Side-chain substitutions in a minibinder against an NlpC/P60 domain protein

The target was an NlpC/P60 domain-containing protein from Thermodesulfobacteriota.

Target sequence: MHYFDNEAAWEAFRAEAESWLGTPYRHLQRCRGRGADCTLFVGQALLDAGLLTRLEYDYYPRDWHEHTRDEYVLEASHRHMRDYLRPGLEMASLPVGTPLLRGDWLAFSTTERRVTNHCGLAWPCADGGFQMLHAINDRGVSFTPLGNWWLRRMTRHFRIVIAEAEVAAWA

Starting binder sequence: MSERIEEYFEENPEEREDFIEDYHEMRRSSGMSPEEARQYLKEILRMMFPDEGDEDIDEFLDYLIKF

All structures and effects described here were computed, and none was confirmed by experiment.

1. Grafting Glu43 to Lys onto the starting design, the first parent, loosened its predicted grip on the target. Glu43, in the binder's third helix, had rested against target Asn137, near the like charge of Asp138. Lysine removed that pairing but may have introduced another with target Arg139. The candidate could not be placed reliably on the target, so this explanation remained tentative.

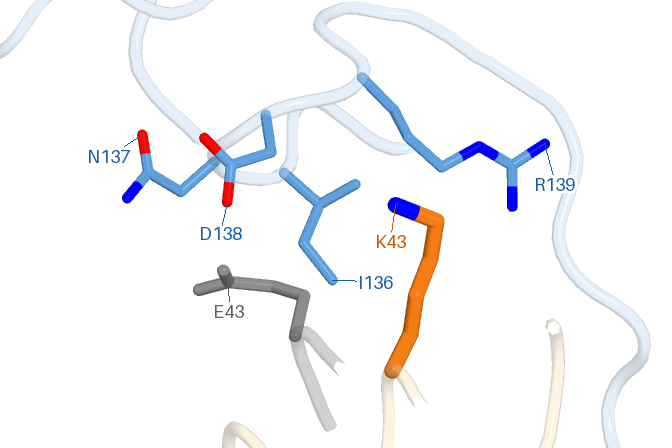
Glu43 to Lys beside target Ile136, Asn137, Asp138 and Arg139, with the old side chain in gray, the new one in orange and target residues in blue. Each close-up shows one of several predicted models, with close polar atoms joined by dashes; the text goes by what most predictions agree on, which may be fewer bonds.

2. The substitutions Tyr8 to Phe, Phe19 to Tyr and Arg46 to Lys together reduced predicted affinity. In the parent, Tyr8 of the first helix hydrogen-bonded to target Arg153, Phe19 of the second lay against Trp149, and Arg46 of the third formed a salt bridge with Asp138. Phenylalanine lacks the hydroxyl for the first interaction, but the candidate's binding mode was uncertain and no single change could be blamed.

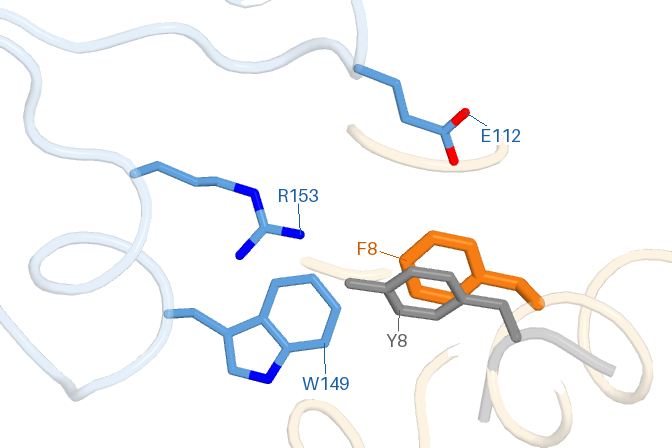
Tyr8 to Phe, shown with target Glu112, Trp149 and Arg153.

3. With Phe19 to Leu, the modelled association seemed to improve, and this candidate became the parent. Leucine kept the contact with target Trp149. Binder Glu25 and Tyr40 now reached target Pro145, although Tyr40 gave up its hydrogen bond to Thr144. The smaller hydrophobic side chain may have let the binder settle more comfortably around the tryptophan.

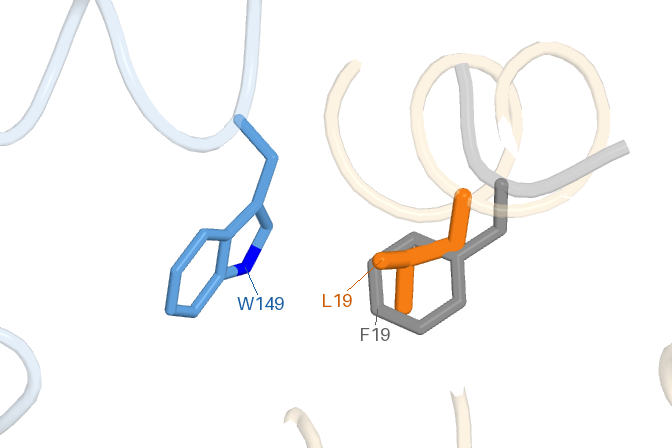
Phe19 to Leu next to target Trp149.

4. As for Glu43 to Asp, the binder was predicted to bind far more tightly, and the substitution was carried forward. Glutamate had lain against target Ile136 and Asn137, close to the negative Asp138, whereas aspartate formed a salt bridge with Arg139. Elsewhere, binder Glu15 gained a salt bridge to target Arg114 and a hydrogen bond to Trp149, and binder Asp22 met Gly147, while a few peripheral contacts lapsed. Shortening the side chain by one methylene apparently moved its charge from an unfavorable neighbor to a complementary one.

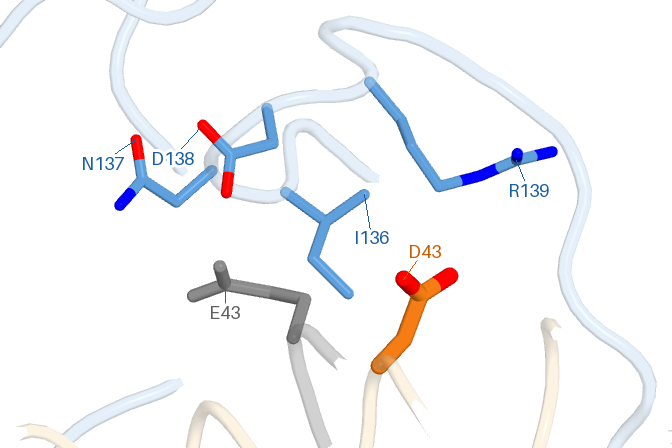
Glu43 to Asp among target Ile136, Asn137, Asp138 and Arg139.

5. What Arg4 to Asn, Glu21 to Pro and Asp43 to Tyr did to predicted binding was weaken it greatly. Asn4 lost the arginine's salt bridge to target Glu112, and Tyr43 leaned on Ile136 and Asn137 instead of pairing with Arg139. Glu21 had only grazed target Asn148, but a proline there could have distorted the second helix. Any of these changes might have contributed.

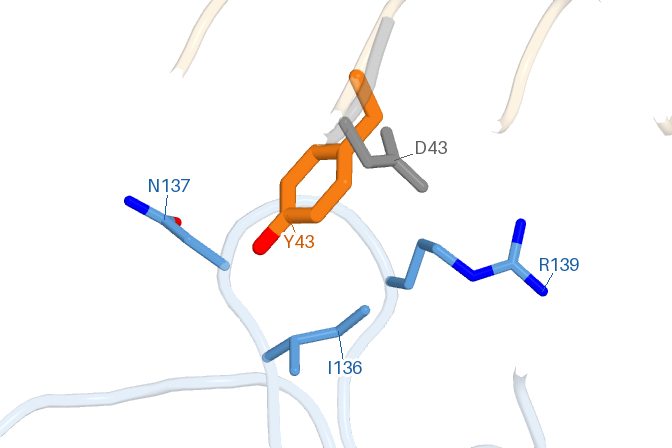
Asp43 to Tyr, shown with target Ile136, Asn137 and Arg139.

6. Introducing Glu14 to Val, Glu15 to Pro and Met48 to Ala greatly loosened the parent's computed grip. Val14 still touched target Arg152. Pro15 merely lay against Arg153, whereas the glutamate had bridged to Arg114 and Arg153 and hydrogen-bonded to Trp149. Ala48, in the third helix, no longer reached Trp149. The loss of polar bonds, hydrophobic cover or helical regularity could each have mattered.

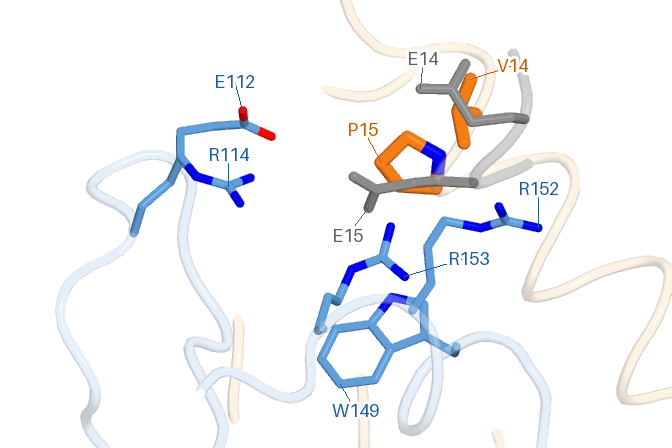
Glu15 to Pro and Glu14 to Val, with target Glu112, Arg114, Trp149, Arg152 and Arg153.

7. The substitutions Asp18 to Phe, Leu19 to Phe and Pro50 to His sharply reduced predicted affinity. Asp18, in the second helix, had touched target Asn148 and Trp149 and formed a salt bridge with Arg152; phenylalanine only rested on the arginine. Phe19 still met Trp149 but undid an earlier gain, while loop residue His50 brushed target Asp63 and Glu66. The lost charge pair was a plausible cause, though it was not isolated here.

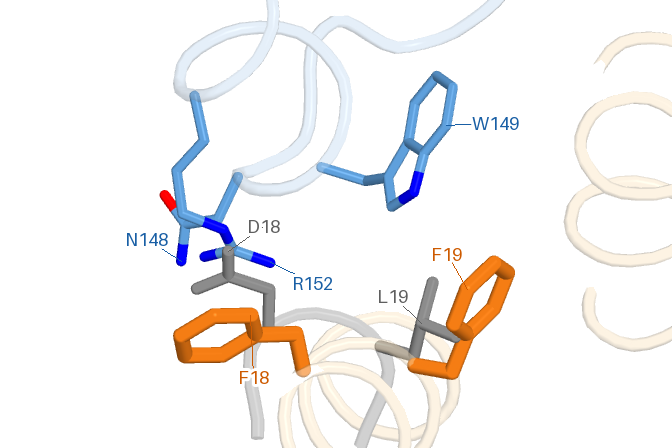
Asp18 to Phe and Leu19 to Phe, facing target Asn148, Trp149 and Arg152.

8. With Asp18 to Ser alone, the modelled association seemed to deteriorate severely. Serine made only glancing contact with target Asn148, Trp149 and Arg152, and the salt bridge disappeared. Binder Glu15 also lost its bonds to target Arg114 and Trp149. Since both a small and a bulky neutral replacement had fared badly, the carboxylate itself probably helped hold the binder against this target helix.

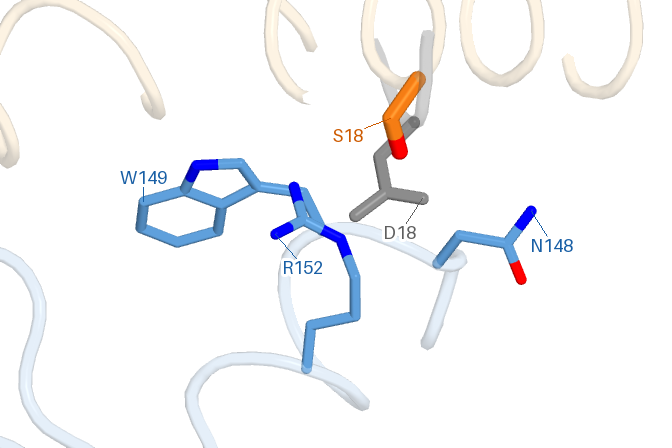
Asp18 to Ser, facing target Asn148, Trp149 and Arg152.

9. In the case of Met26 to Gln, the binder was predicted to bind much more loosely. Both side chains, on the second helix, lay against target Pro145, but binder Glu15 and Asp18 lost interactions with Trp149. The local contacts did little to explain so large an effect; a polar amide may simply have suited the proline ring less well than methionine did.

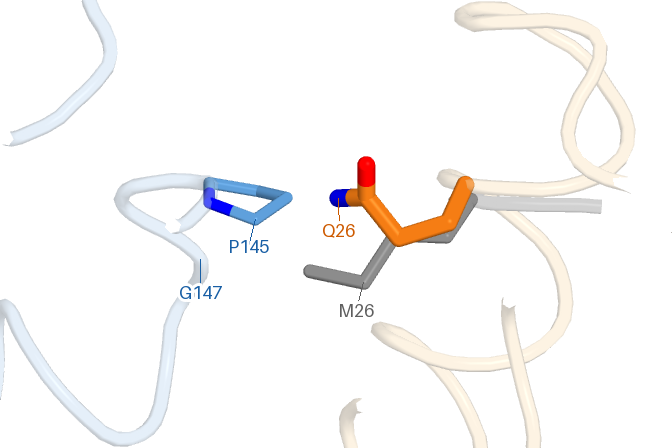
Met26 to Gln near target Pro145 and Gly147.

10. What Met48 to Phe did to computed binding was weaken it markedly. Methionine had touched target Trp149, and the aromatic ring reached Thr110, Thr111 and Arg153 as well. Binder Glu15, however, lost its links to target Arg114 and Trp149, and binder Tyr40 exchanged packing against Trp150 for hydrogen bonds. The rigid ring probably crowded the site, making its added contacts a poor trade.

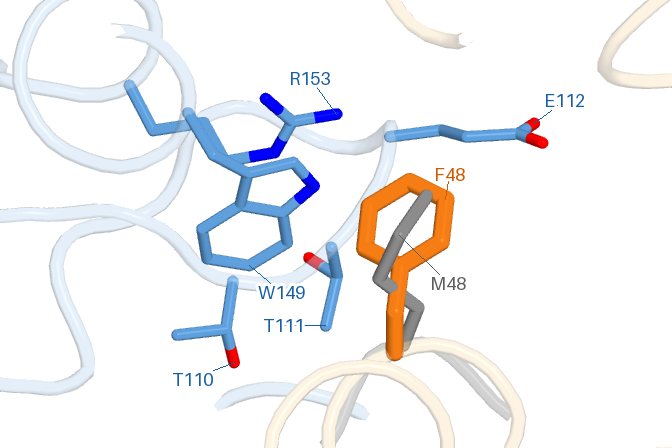
Met48 to Phe among target Thr110, Thr111, Glu112, Trp149 and Arg153.

11. Placing Asp43 to Gln on the parent considerably loosened its predicted hold. Glutamine still touched target Arg139 but could not form a salt bridge, and binder Glu15 and Asp18 lost interactions with Trp149. Taken with the glutamate, lysine and tyrosine variants, this suggested that the position needed both a negative charge and a short reach.

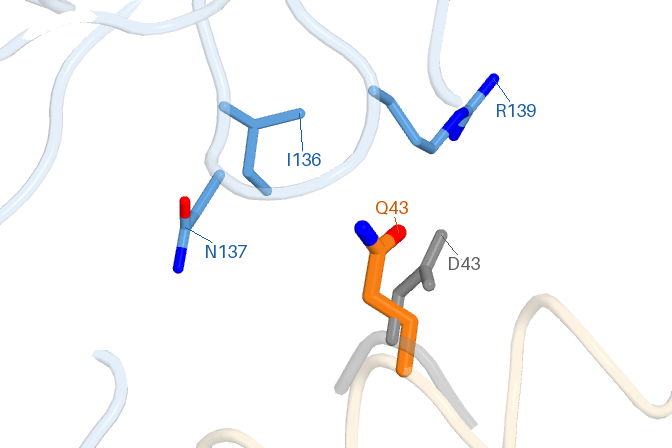
Asp43 to Gln, shown with target Ile136, Asn137 and Arg139.

12. The substitutions Glu14 to Gln, Glu15 to Arg and Met32 to Glu greatly reduced modelled affinity. Gln14 only skimmed target Arg152, and Glu32, in a binder loop, lost the methionine's contact with Pro145. Arg15 formed a salt bridge with target Glu112 and a hydrogen bond to the Thr111 backbone, but it gave up the glutamate's bonds and put a positive charge beside Arg153. Binder Arg4 and Tyr8 also lost their bonds to the target. Charge reversal at position 15 was a likely but unproven contributor.

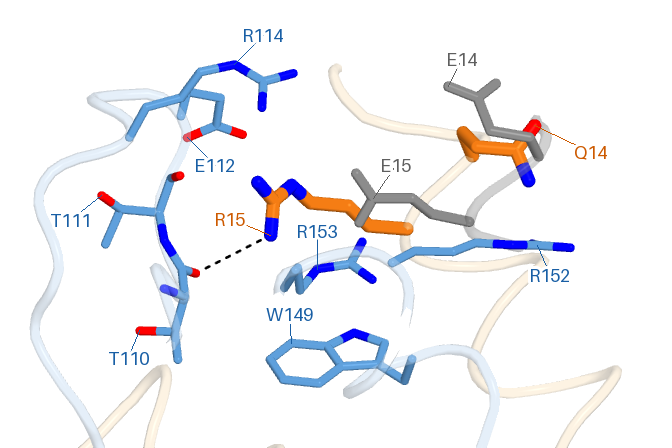
Glu15 to Arg and Glu14 to Gln, with target Thr110, Thr111, Glu112, Arg114, Trp149, Arg152 and Arg153.

13. With Glu14 to Gln by itself, the predicted association seemed to hold, and the parent was retained. Glutamine lay against target Arg152 as glutamate had, so the charge here appeared dispensable. The preceding candidate's decline therefore probably arose from position 15, position 32 or both.

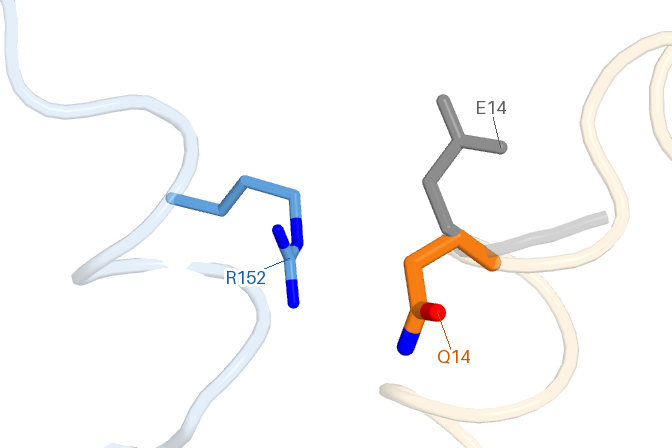
Glu14 to Gln beside target Arg152.

14. Turning to Phe49 to His, the binder was predicted to bind more loosely. Phe49, in the loop after the third helix, had only brushed target Glu112, and histidine made no persistent contact. Binder Arg4, Tyr8 and Glu14 lost interactions with target Glu112, Arg153 and Arg152, respectively. The effect was presumably indirect, perhaps because phenylalanine helped support the binder's own fold.

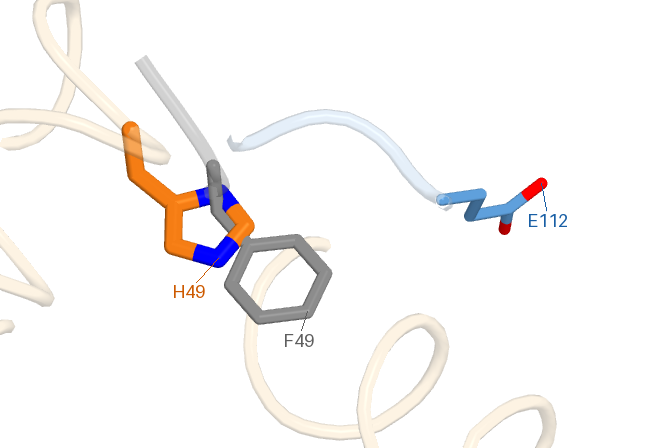
Phe49 to His near target Glu112.

15. What Asp22 to Ser did to expected binding was weaken it substantially. From the second helix, Asp22 had touched target Gly147 and Asn148 and hydrogen-bonded to the backbone of Asn148 and Trp149. These residues begin a target helix, where exposed amide groups suit a carboxylate. Serine scarcely reached Trp149, and binder Tyr40 lost its packing against Pro145 and Trp150, suggesting that the aspartate had anchored the surrounding interface.

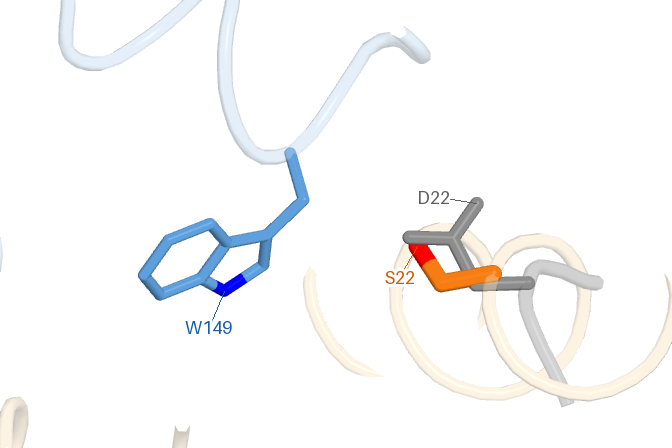
Asp22 to Ser near target Trp149, with the old binder laid onto the new pose.

16. Grafting Glu25 to Asp, Tyr40 to His and Met48 to Leu onto the parent improved its predicted grip, and all three were carried forward. Position 25 had no lasting target contact before or after. His40, in the third helix, kept the tyrosine's contacts with target Thr144 and Pro145 but not Trp150, while Leu48 kept Trp149 and added Thr111. Binder Asn12 gained a hydrogen bond to target Arg114, and Glu15 settled against Trp149. Leucine may have fitted where phenylalanine had been too bulky, but the credit belonged to the set.

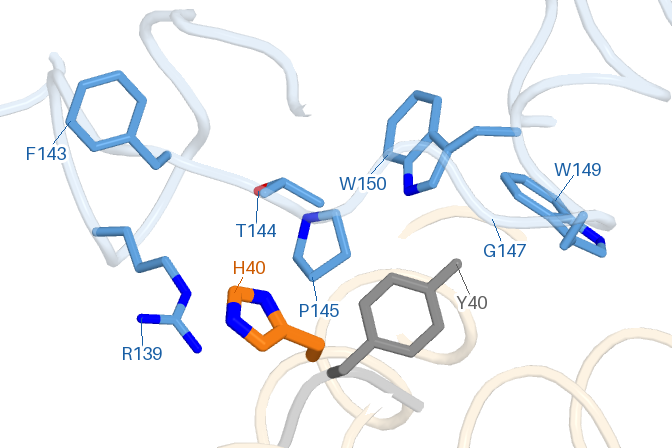
Tyr40 to His, with target Arg139, Phe143, Thr144, Pro145, Gly147, Trp149 and Trp150.

17. The Gln39 to Ser substitution was essentially neutral with respect to predicted affinity and was not adopted. Gln39, in the third helix, had made only slight contact with target Arg139, whereas serine hydrogen-bonded to it through both side chain and backbone. These bonds brought no evident benefit, perhaps because they competed with water.

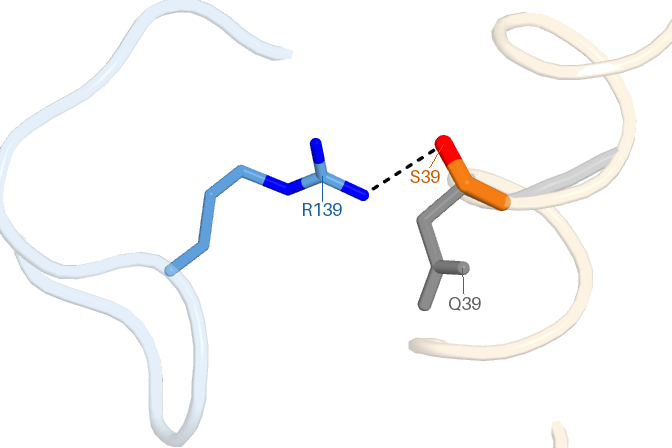
Gln39 to Ser beside target Arg139.

The best design overall was candidate 16, which carried Phe19 to Leu, Glu25 to Asp, Tyr40 to His, Glu43 to Asp and Met48 to Leu. Its interface was modelled with confidence, and it was predicted to bind far better than the starting design.

Final binder sequence: MSERIEEYFEENPEEREDLIEDYHDMRRSSGMSPEEARQHLKDILRMLFPDEGDEDIDEFLDYLIKF

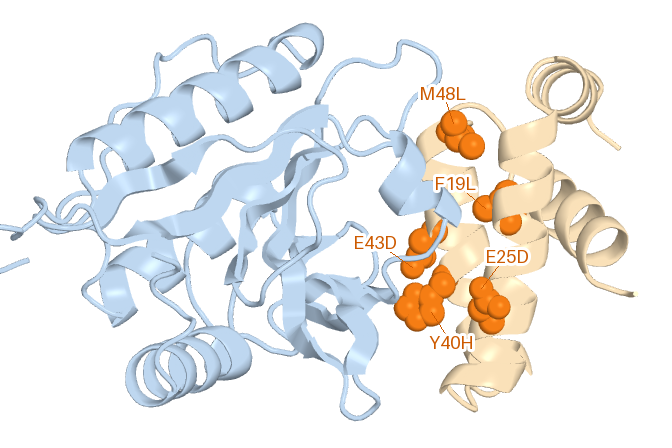
The whole final complex, with the target in pale blue, the binder in pale orange and the side chains that differ from the start as orange spheres.

The predictions favored a binder that covered target Trp149 and Trp150 with aliphatic side chains, here Leu19, Ile44, Met47 and Leu48, and met Pro145 with Met26 and His40. Around this patch they favored precisely placed carboxylates: binder Asp43 against target Arg139, Asp18 against Arg152, Asp22 at the backbone of Asn148 and Trp149, and Glu15 between Arg114 and Arg153. The evidence for Glu15 came from its contacts and from combined substitutions only. Binder Arg4 and Arg46 paired with target Glu112 and Asp138, and Tyr8 hydrogen-bonded to Arg114 and Arg153, although none was tested alone. Positions 14 and 39 each tolerated a neutral polar replacement.

The predictions disfavored removing the carboxylates at 18, 22 or 43, lengthening the one at 43, placing phenylalanine at 19 or 48, and putting polar residues in place of Met26 or Phe49. Both candidates that put proline in the second helix also fared poorly, though alongside other changes. Additional contacts did not reliably help, and the favored side chains were those whose size and charge left the neighboring interactions intact.